Researcher: The target is a bacterial DUF86 domain-containing protein: MQRKTAKYLEDIREAAAAIREFVSGRSLADYRCDAMMRSAVERKFEIIGEAVRRIAAHDPETAARIGDQGRIISFRNVLIHGYDLIDDDEVWRVIHDHLPQLESDIGELLSGK

The starting minibinder is: MSRRRSPGAFSAAEARAKAEEALRLYDELGDADEEVVRSLREIVEEYSGDSGYASGATTAFLLLLVSYLRRRLAQ

This is the structural model for those sequences.
Amino acid sequence: MQRKTAKYLEDIREAAAAIREFVSGRSLADYRCDAMMRSAVERKFEIIGEAVRRIAAHDPETAARIGDQGRIISFRNVLIHGYDLIDDDEVWRVIHDHLPQLESDIGELLSGK
Amino acid sequence: MSRRRSPGAFSAAEARAKAEEALRLYDELGDADEEVVRSLREIVEEYSGDSGYASGATTAFLLLLVSYLRRRLAQ
């Protein structure tokens, strides 16, 4: 694994951890009412998507080991283009239902370097 | 202990149906993002006729995208 790739994987892990910290102890109702929290979460998802995109461009062999890396990048594109129409409930669902699998995939890649 | 699929993951049929809906919504809107459309077409082909479940990333992408497109049409 390339040095730059490991750096990008660390950035993904840190961004995912930040999202979990931001929402720790919070409810969906809290998320709906806190624009600063939503902005912070969305920015971290954008960082995750950008880091995945850079890995895919630079180290496609490692990118292939990130489950559905193209979908992660496309998710970021929706956040950027749809900023005023983003469904907060769906972002909340992603945090709790799908972020843990990404964290697991990244952890396995970092432990195997 | 065996691994479980992501909670709330779409079945293959649900993922295909959501991707097809998104493509129809983009046709109606007329300003589709080429990269997103390519992802949708890949999903339709990947899950055609198969049973099973979509990945968490695919489920997340479809959930957010379909909600966004429906809201665009309602504007």

Modeller: All structures and binding changes here are computed, and none is confirmed by measurement.

Researcher: Which is predicted to bind more tightly, the starting binder or its F61Y variant?

Modeller: The variant, which becomes the current lead. In the binder's third helix, either ring rests against target R71, S74 and V78. The added hydroxyl makes no hydrogen bond to the target, so the gain may be indirect: binder S39 switches its hydrogen bond from target S74 to R71, and binder S6 gains one to target H98.

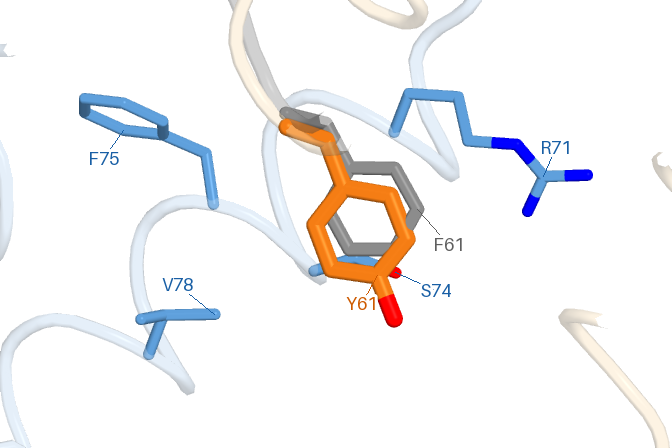
F61Y beside target R71, S74, F75 and V78, with the old side chain gray, the new one orange and target residues blue. In every panel, a dashed line is a polar contact in that particular model; the text counts only contacts that most of the models share.

Researcher: What affinity change is expected from E34P, L63R and R71K together?

Modeller: An increase, so all three carry forward. Binder R63 adds a salt bridge to target E90, though near the like-charged R93. Binder K71 keeps contact with target L85 but loses the arginine's bonds to D87 and the I86 backbone. Binder position 34 makes no steady contact. No single mutation can take the credit.

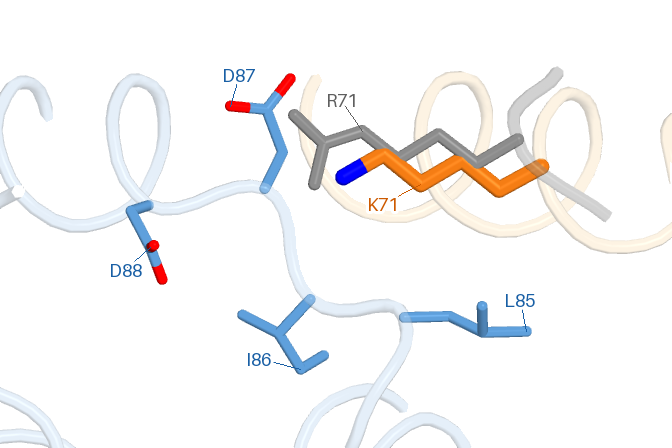
Binder R71K near target L85, I86 and D87.

Researcher: With M1A, Y61N, L64R and K71R, is binding tightened or loosened?

Modeller: Greatly loosened, by the look of the prediction, which cannot place the binder reliably. Binder L64 sat against target F75, V78 and L79, a greasy patch likely to resist a charge. Y61N also removes the ring covering target V78.

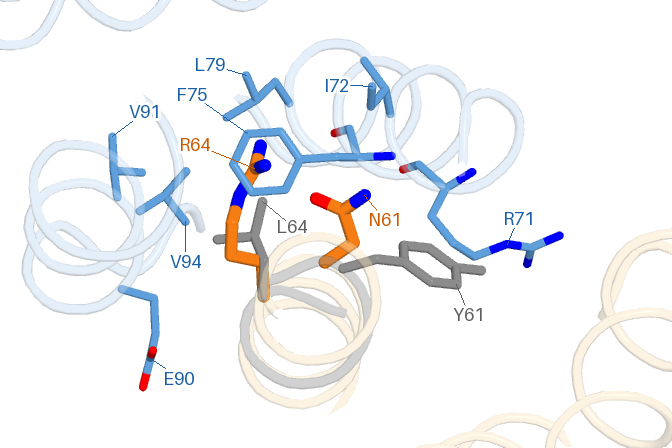
L64R and Y61N overlaid on the earlier pose, near target R71, F75 and L79.

Researcher: Is the reversal Y61F likely to harm binding?

Modeller: Yes, it is predicted to be very harmful. Phenylalanine still touches target S74 and V78, while binder R63 loses its salt bridge to target E90 and other hydrogen bonds appear. Tyrosine is favored again, though the contacts hardly explain the margin.

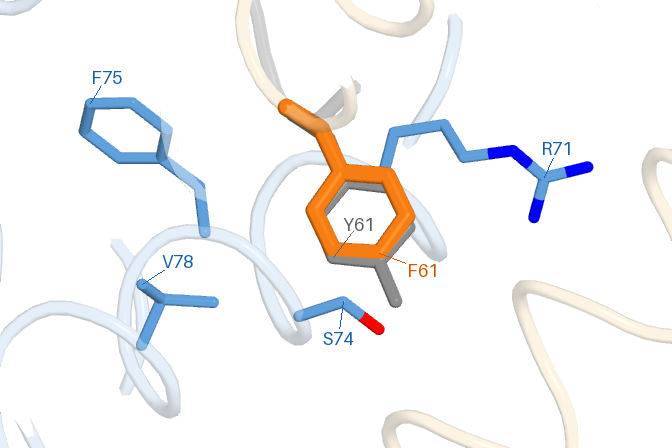
Y61F beside target R71, S74, F75 and V78.

Researcher: Do M1N, G56I, R63Y and S67H improve binding, or are they a liability?

Modeller: They are a large predicted liability, leaving no trustworthy complex. Binder S67 had hydrogen-bonded to target D87, R63 had paired with target E90, and G56 had grazed target H98. Lost polar bonds or added bulk could be responsible.

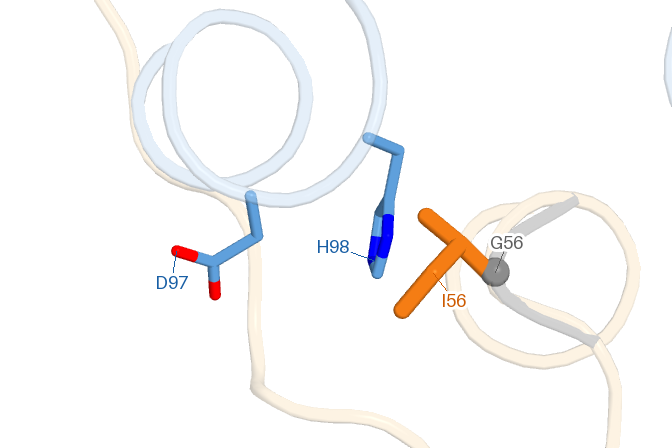
G56I overlaid on the earlier pose, near target D97 and H98.

Researcher: Do S6L, L64M and Y68S weaken or strengthen the grip?

Modeller: They weaken it sharply in the model, and the binding position becomes uncertain. Leucine cannot replace binder S6's side-chain hydrogen bonding near target D97 and H98. Serine is probably too small to cover target V78, H81, G82 and L85 as binder Y68 did. L64M's share is unclear.

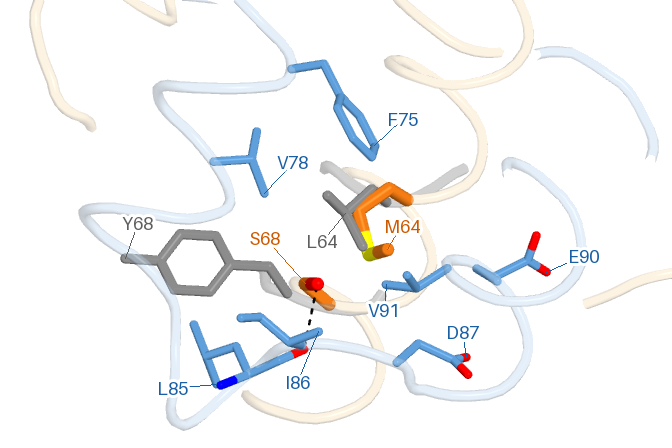
L64M and Y68S near target F75, V78, L85 and I86.

Researcher: Which should bind more tightly, the L64F variant or the current lead?

Modeller: The current lead, by a wide predicted margin. Phenylalanine reaches beyond target F75, V78 and L79 to I86, E90 and V91, but the binder shifts, and its S6 and P7 lose target H98 and D97. The ring seems too bulky to fit without moving everything else.

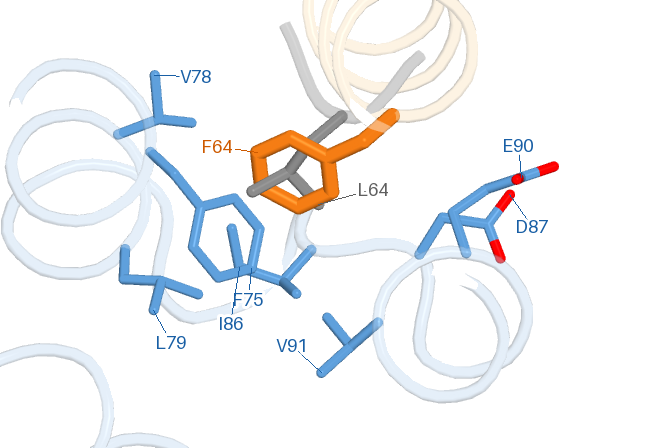
L64F among target F75, V78, L79, I86, E90 and V91.

Researcher: What is the expected affinity change for Y61W?

Modeller: A large decrease. Tryptophan touches target R71 and hydrogen-bonds to S74, but abandons V78. The binder shifts, and its S39 loses the bond to target R71, suggesting that the larger ring fits poorly.

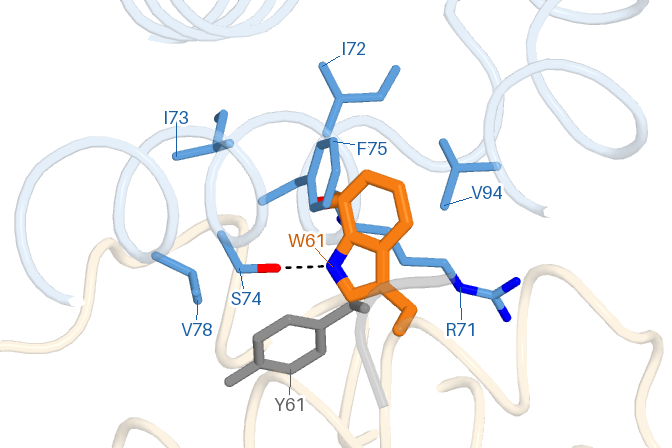
Y61W near target R71, S74, F75 and V78.

Researcher: Do S6N, S39W and L64Y tighten or loosen binding?

Modeller: They are predicted to loosen it greatly, with no dependable docking. The binder's serines had hydrogen-bonded to target D97, H98 and R71. Tyrosine may crowd the target's F75 patch, as phenylalanine seemed to, but the three effects cannot be separated.

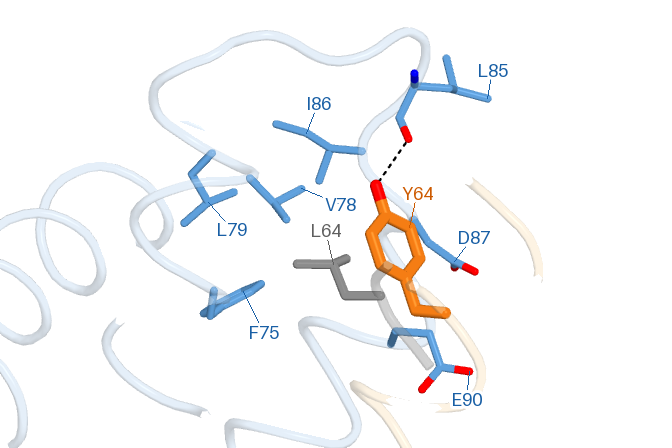
L64Y near target F75, V78, L79 and I86.

Researcher: Is S67R likely to be harmful?

Modeller: Yes, the predicted loss is large. Serine's hydrogen bond to target D87 gives way to a salt bridge with E90 and a bond to the L85 backbone. However, the binder moves and loses contacts with target D97 and H98. A short side chain probably suits this spot better.

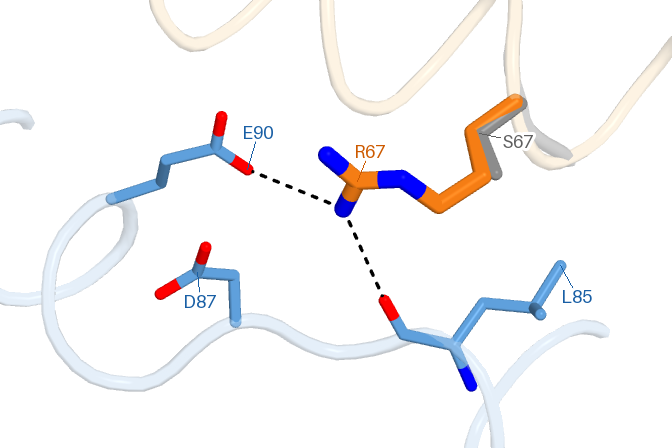
S67R near target L85, D87 and E90, with the old binder overlaid on the new pose.

Researcher: Are V36I, S39E, S51D and R63G an improvement or a liability?

Modeller: A predicted improvement, and this variant becomes the current lead. In the binder's second helix, E39 forms a salt bridge with target R71 and a hydrogen bond to S74, where serine reached only R71. Binder G63 gives up the bridge to target E90 but also ends the like-charge encounter with R93. Binder I36 and D51 make no steady contact. E39 is a plausible contributor, though not isolated.

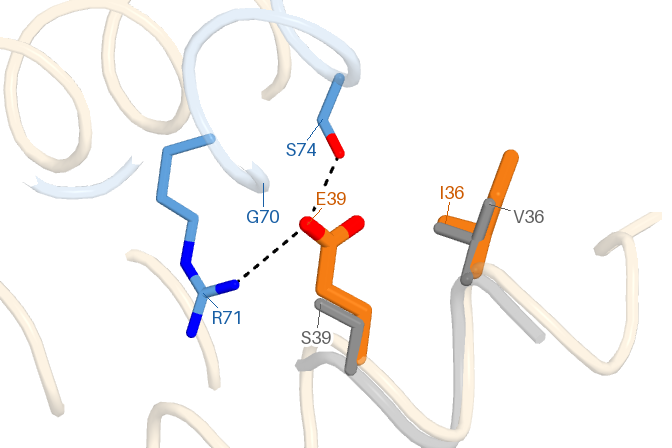
S39E and V36I near target G70, R71 and S74.

Researcher: What do S55P, A57E and G63M do to the grip?

Modeller: They weaken it greatly in the prediction. Proline removes binder S55's hydrogen bond to target D68. Binder E57 presses against target G67, D68 and I72, which alanine only brushed, and approaches the like-charged D105. These costs may outweigh binder M63's closer contact with target E90.

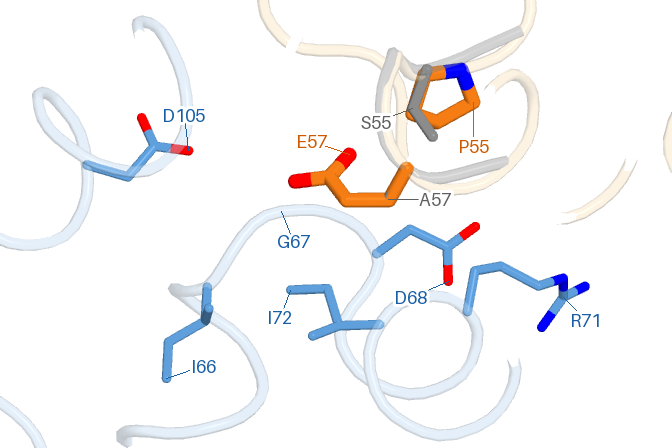
A57E and S55P near target G67, D68, I72 and D105.

Researcher: Which is predicted to bind more tightly, the current lead or a variant with R4Q, S55N and G56N?

Modeller: The current lead. Binder N55 preserves the hydrogen bond to target D68, and position 4 has no steady contact either way. Binder N56 bonds to target H98 and touches Q101, while binder S6 loses its H98 bond. That exchange does not clearly explain the decline.

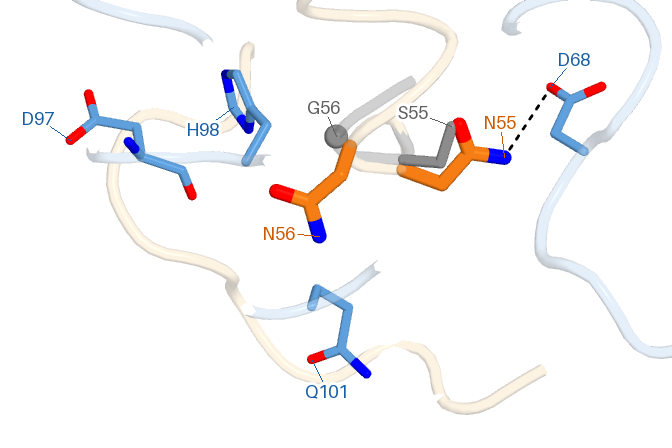
G56N and S55N near target D68, H98 and Q101.

Researcher: What affinity change is expected from L65I?

Modeller: None to speak of, so the current lead keeps leucine. Both side chains lie against target V78, and their similar size and hydrophobicity probably make them interchangeable here.

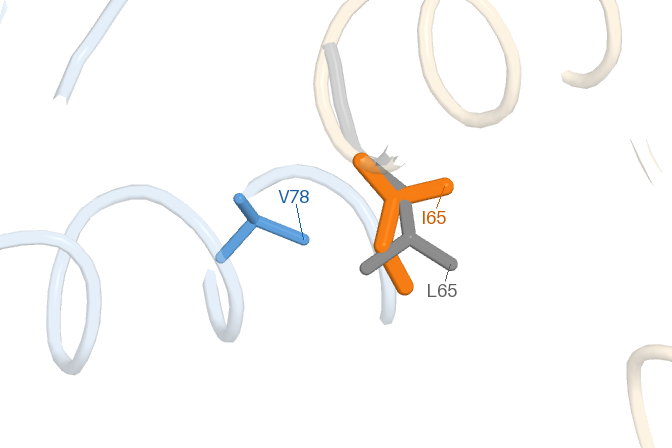
L65I beside target V78.

Researcher: With L64I, S67P and K71Y, is binding tighter or looser?

Modeller: Far looser, the model suggests, with no credible placement. Proline cannot make serine's hydrogen bond to target D87 and may distort the binder's third helix. The other mutations reshape side chains that met the target's F75 patch and its L85 and D87, so the cause stays open.

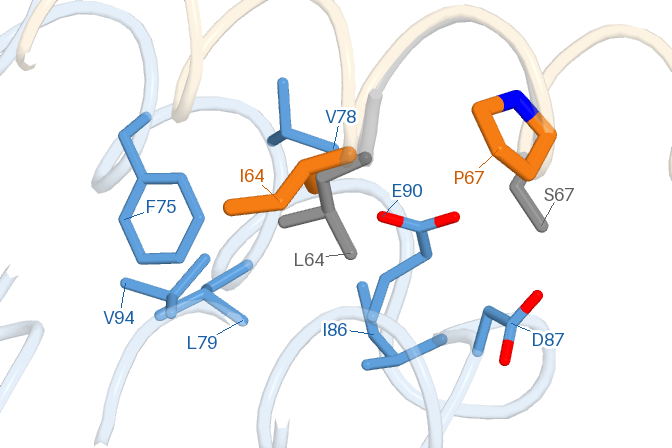
L64I and S67P overlaid on the earlier pose, near target F75, L79, I86 and D87.

Researcher: Are E39K, A57V, Y61L and Y68R likely to do harm?

Modeller: Yes, severe harm is predicted, and the binding arrangement is unresolved. Binder K39 would likely repel target R71, which glutamate attracted. Both binder tyrosines that touched target V78 disappear, and valine adds bulk where alanine skimmed target D68 and I72.

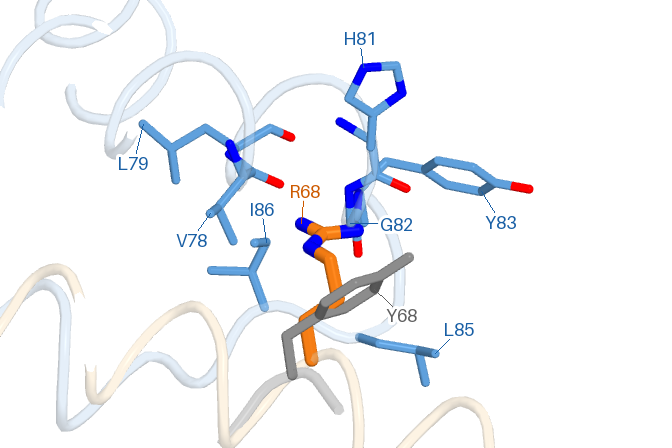
Y68R overlaid on the earlier pose, near target V78, G82 and L85.

Researcher: Do M1L, E46Q, T58E and S67D help or hurt binding?

Modeller: They are predicted to hurt badly, yielding no reliable complex. E46Q removes the charge that paired with target R71. Binder T58 and S67 had hydrogen-bonded to target D68 and D87, so both replacements would set acid against acid, a plausible source of repulsion.

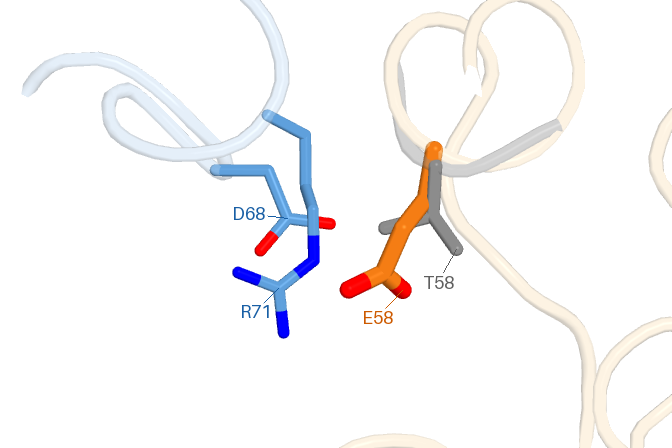
T58E overlaid on the earlier pose, near target D68 and R71.

Researcher: Which design is best overall?

Modeller: The one carrying E34P, V36I, S39E, S51D, F61Y, L63G and R71K relative to the start. It is predicted to bind far better, with a confidently modelled interface.

Its sequence is: MSRRRSPGAFSAAEARAKAEEALRLYDELGDADPEIVRELREIVEEYSGDDGYASGATTAYLGLLVSYLRKRLAQ

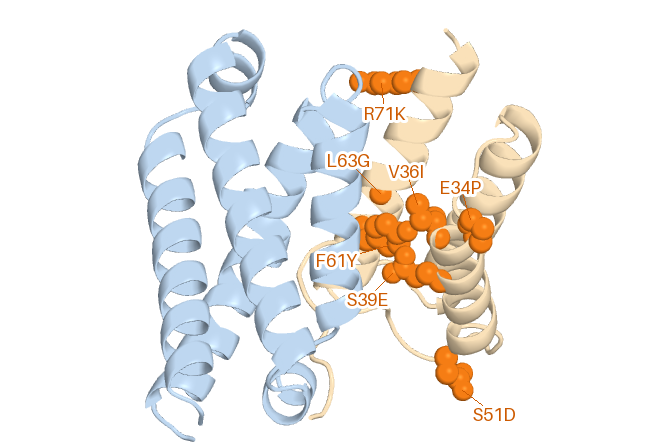
The final complex, with the target pale blue, the binder pale orange and side chains that differ from the start as orange spheres.

Researcher: What does this target want from a binder?

Modeller: The predictions favor a snug hydrophobic face on the binder's third helix. Binder A60 and L64 cover target F75, while Y61, L64, L65 and Y68 surround target V78. Tyrosine beats phenylalanine and tryptophan at 61, leucine beats phenylalanine at 64, and 65 also accepts isoleucine.

Around that core, the favored design places the acids E39 and E46 against target R71. Its small hydroxyl residues supply hydrogen bonds: S55 and T58 to target D68, S67 to target D87, and S6 to target H98. Apart from S67, support for these comes from combined mutations.

The predictions discourage extra bulk at binder 61, 64 and 67, where new contacts come with a displaced binder. More tentatively, they argue against charge in the hydrophobic patch, acids facing target D68 or D87, and a positive residue facing target R71.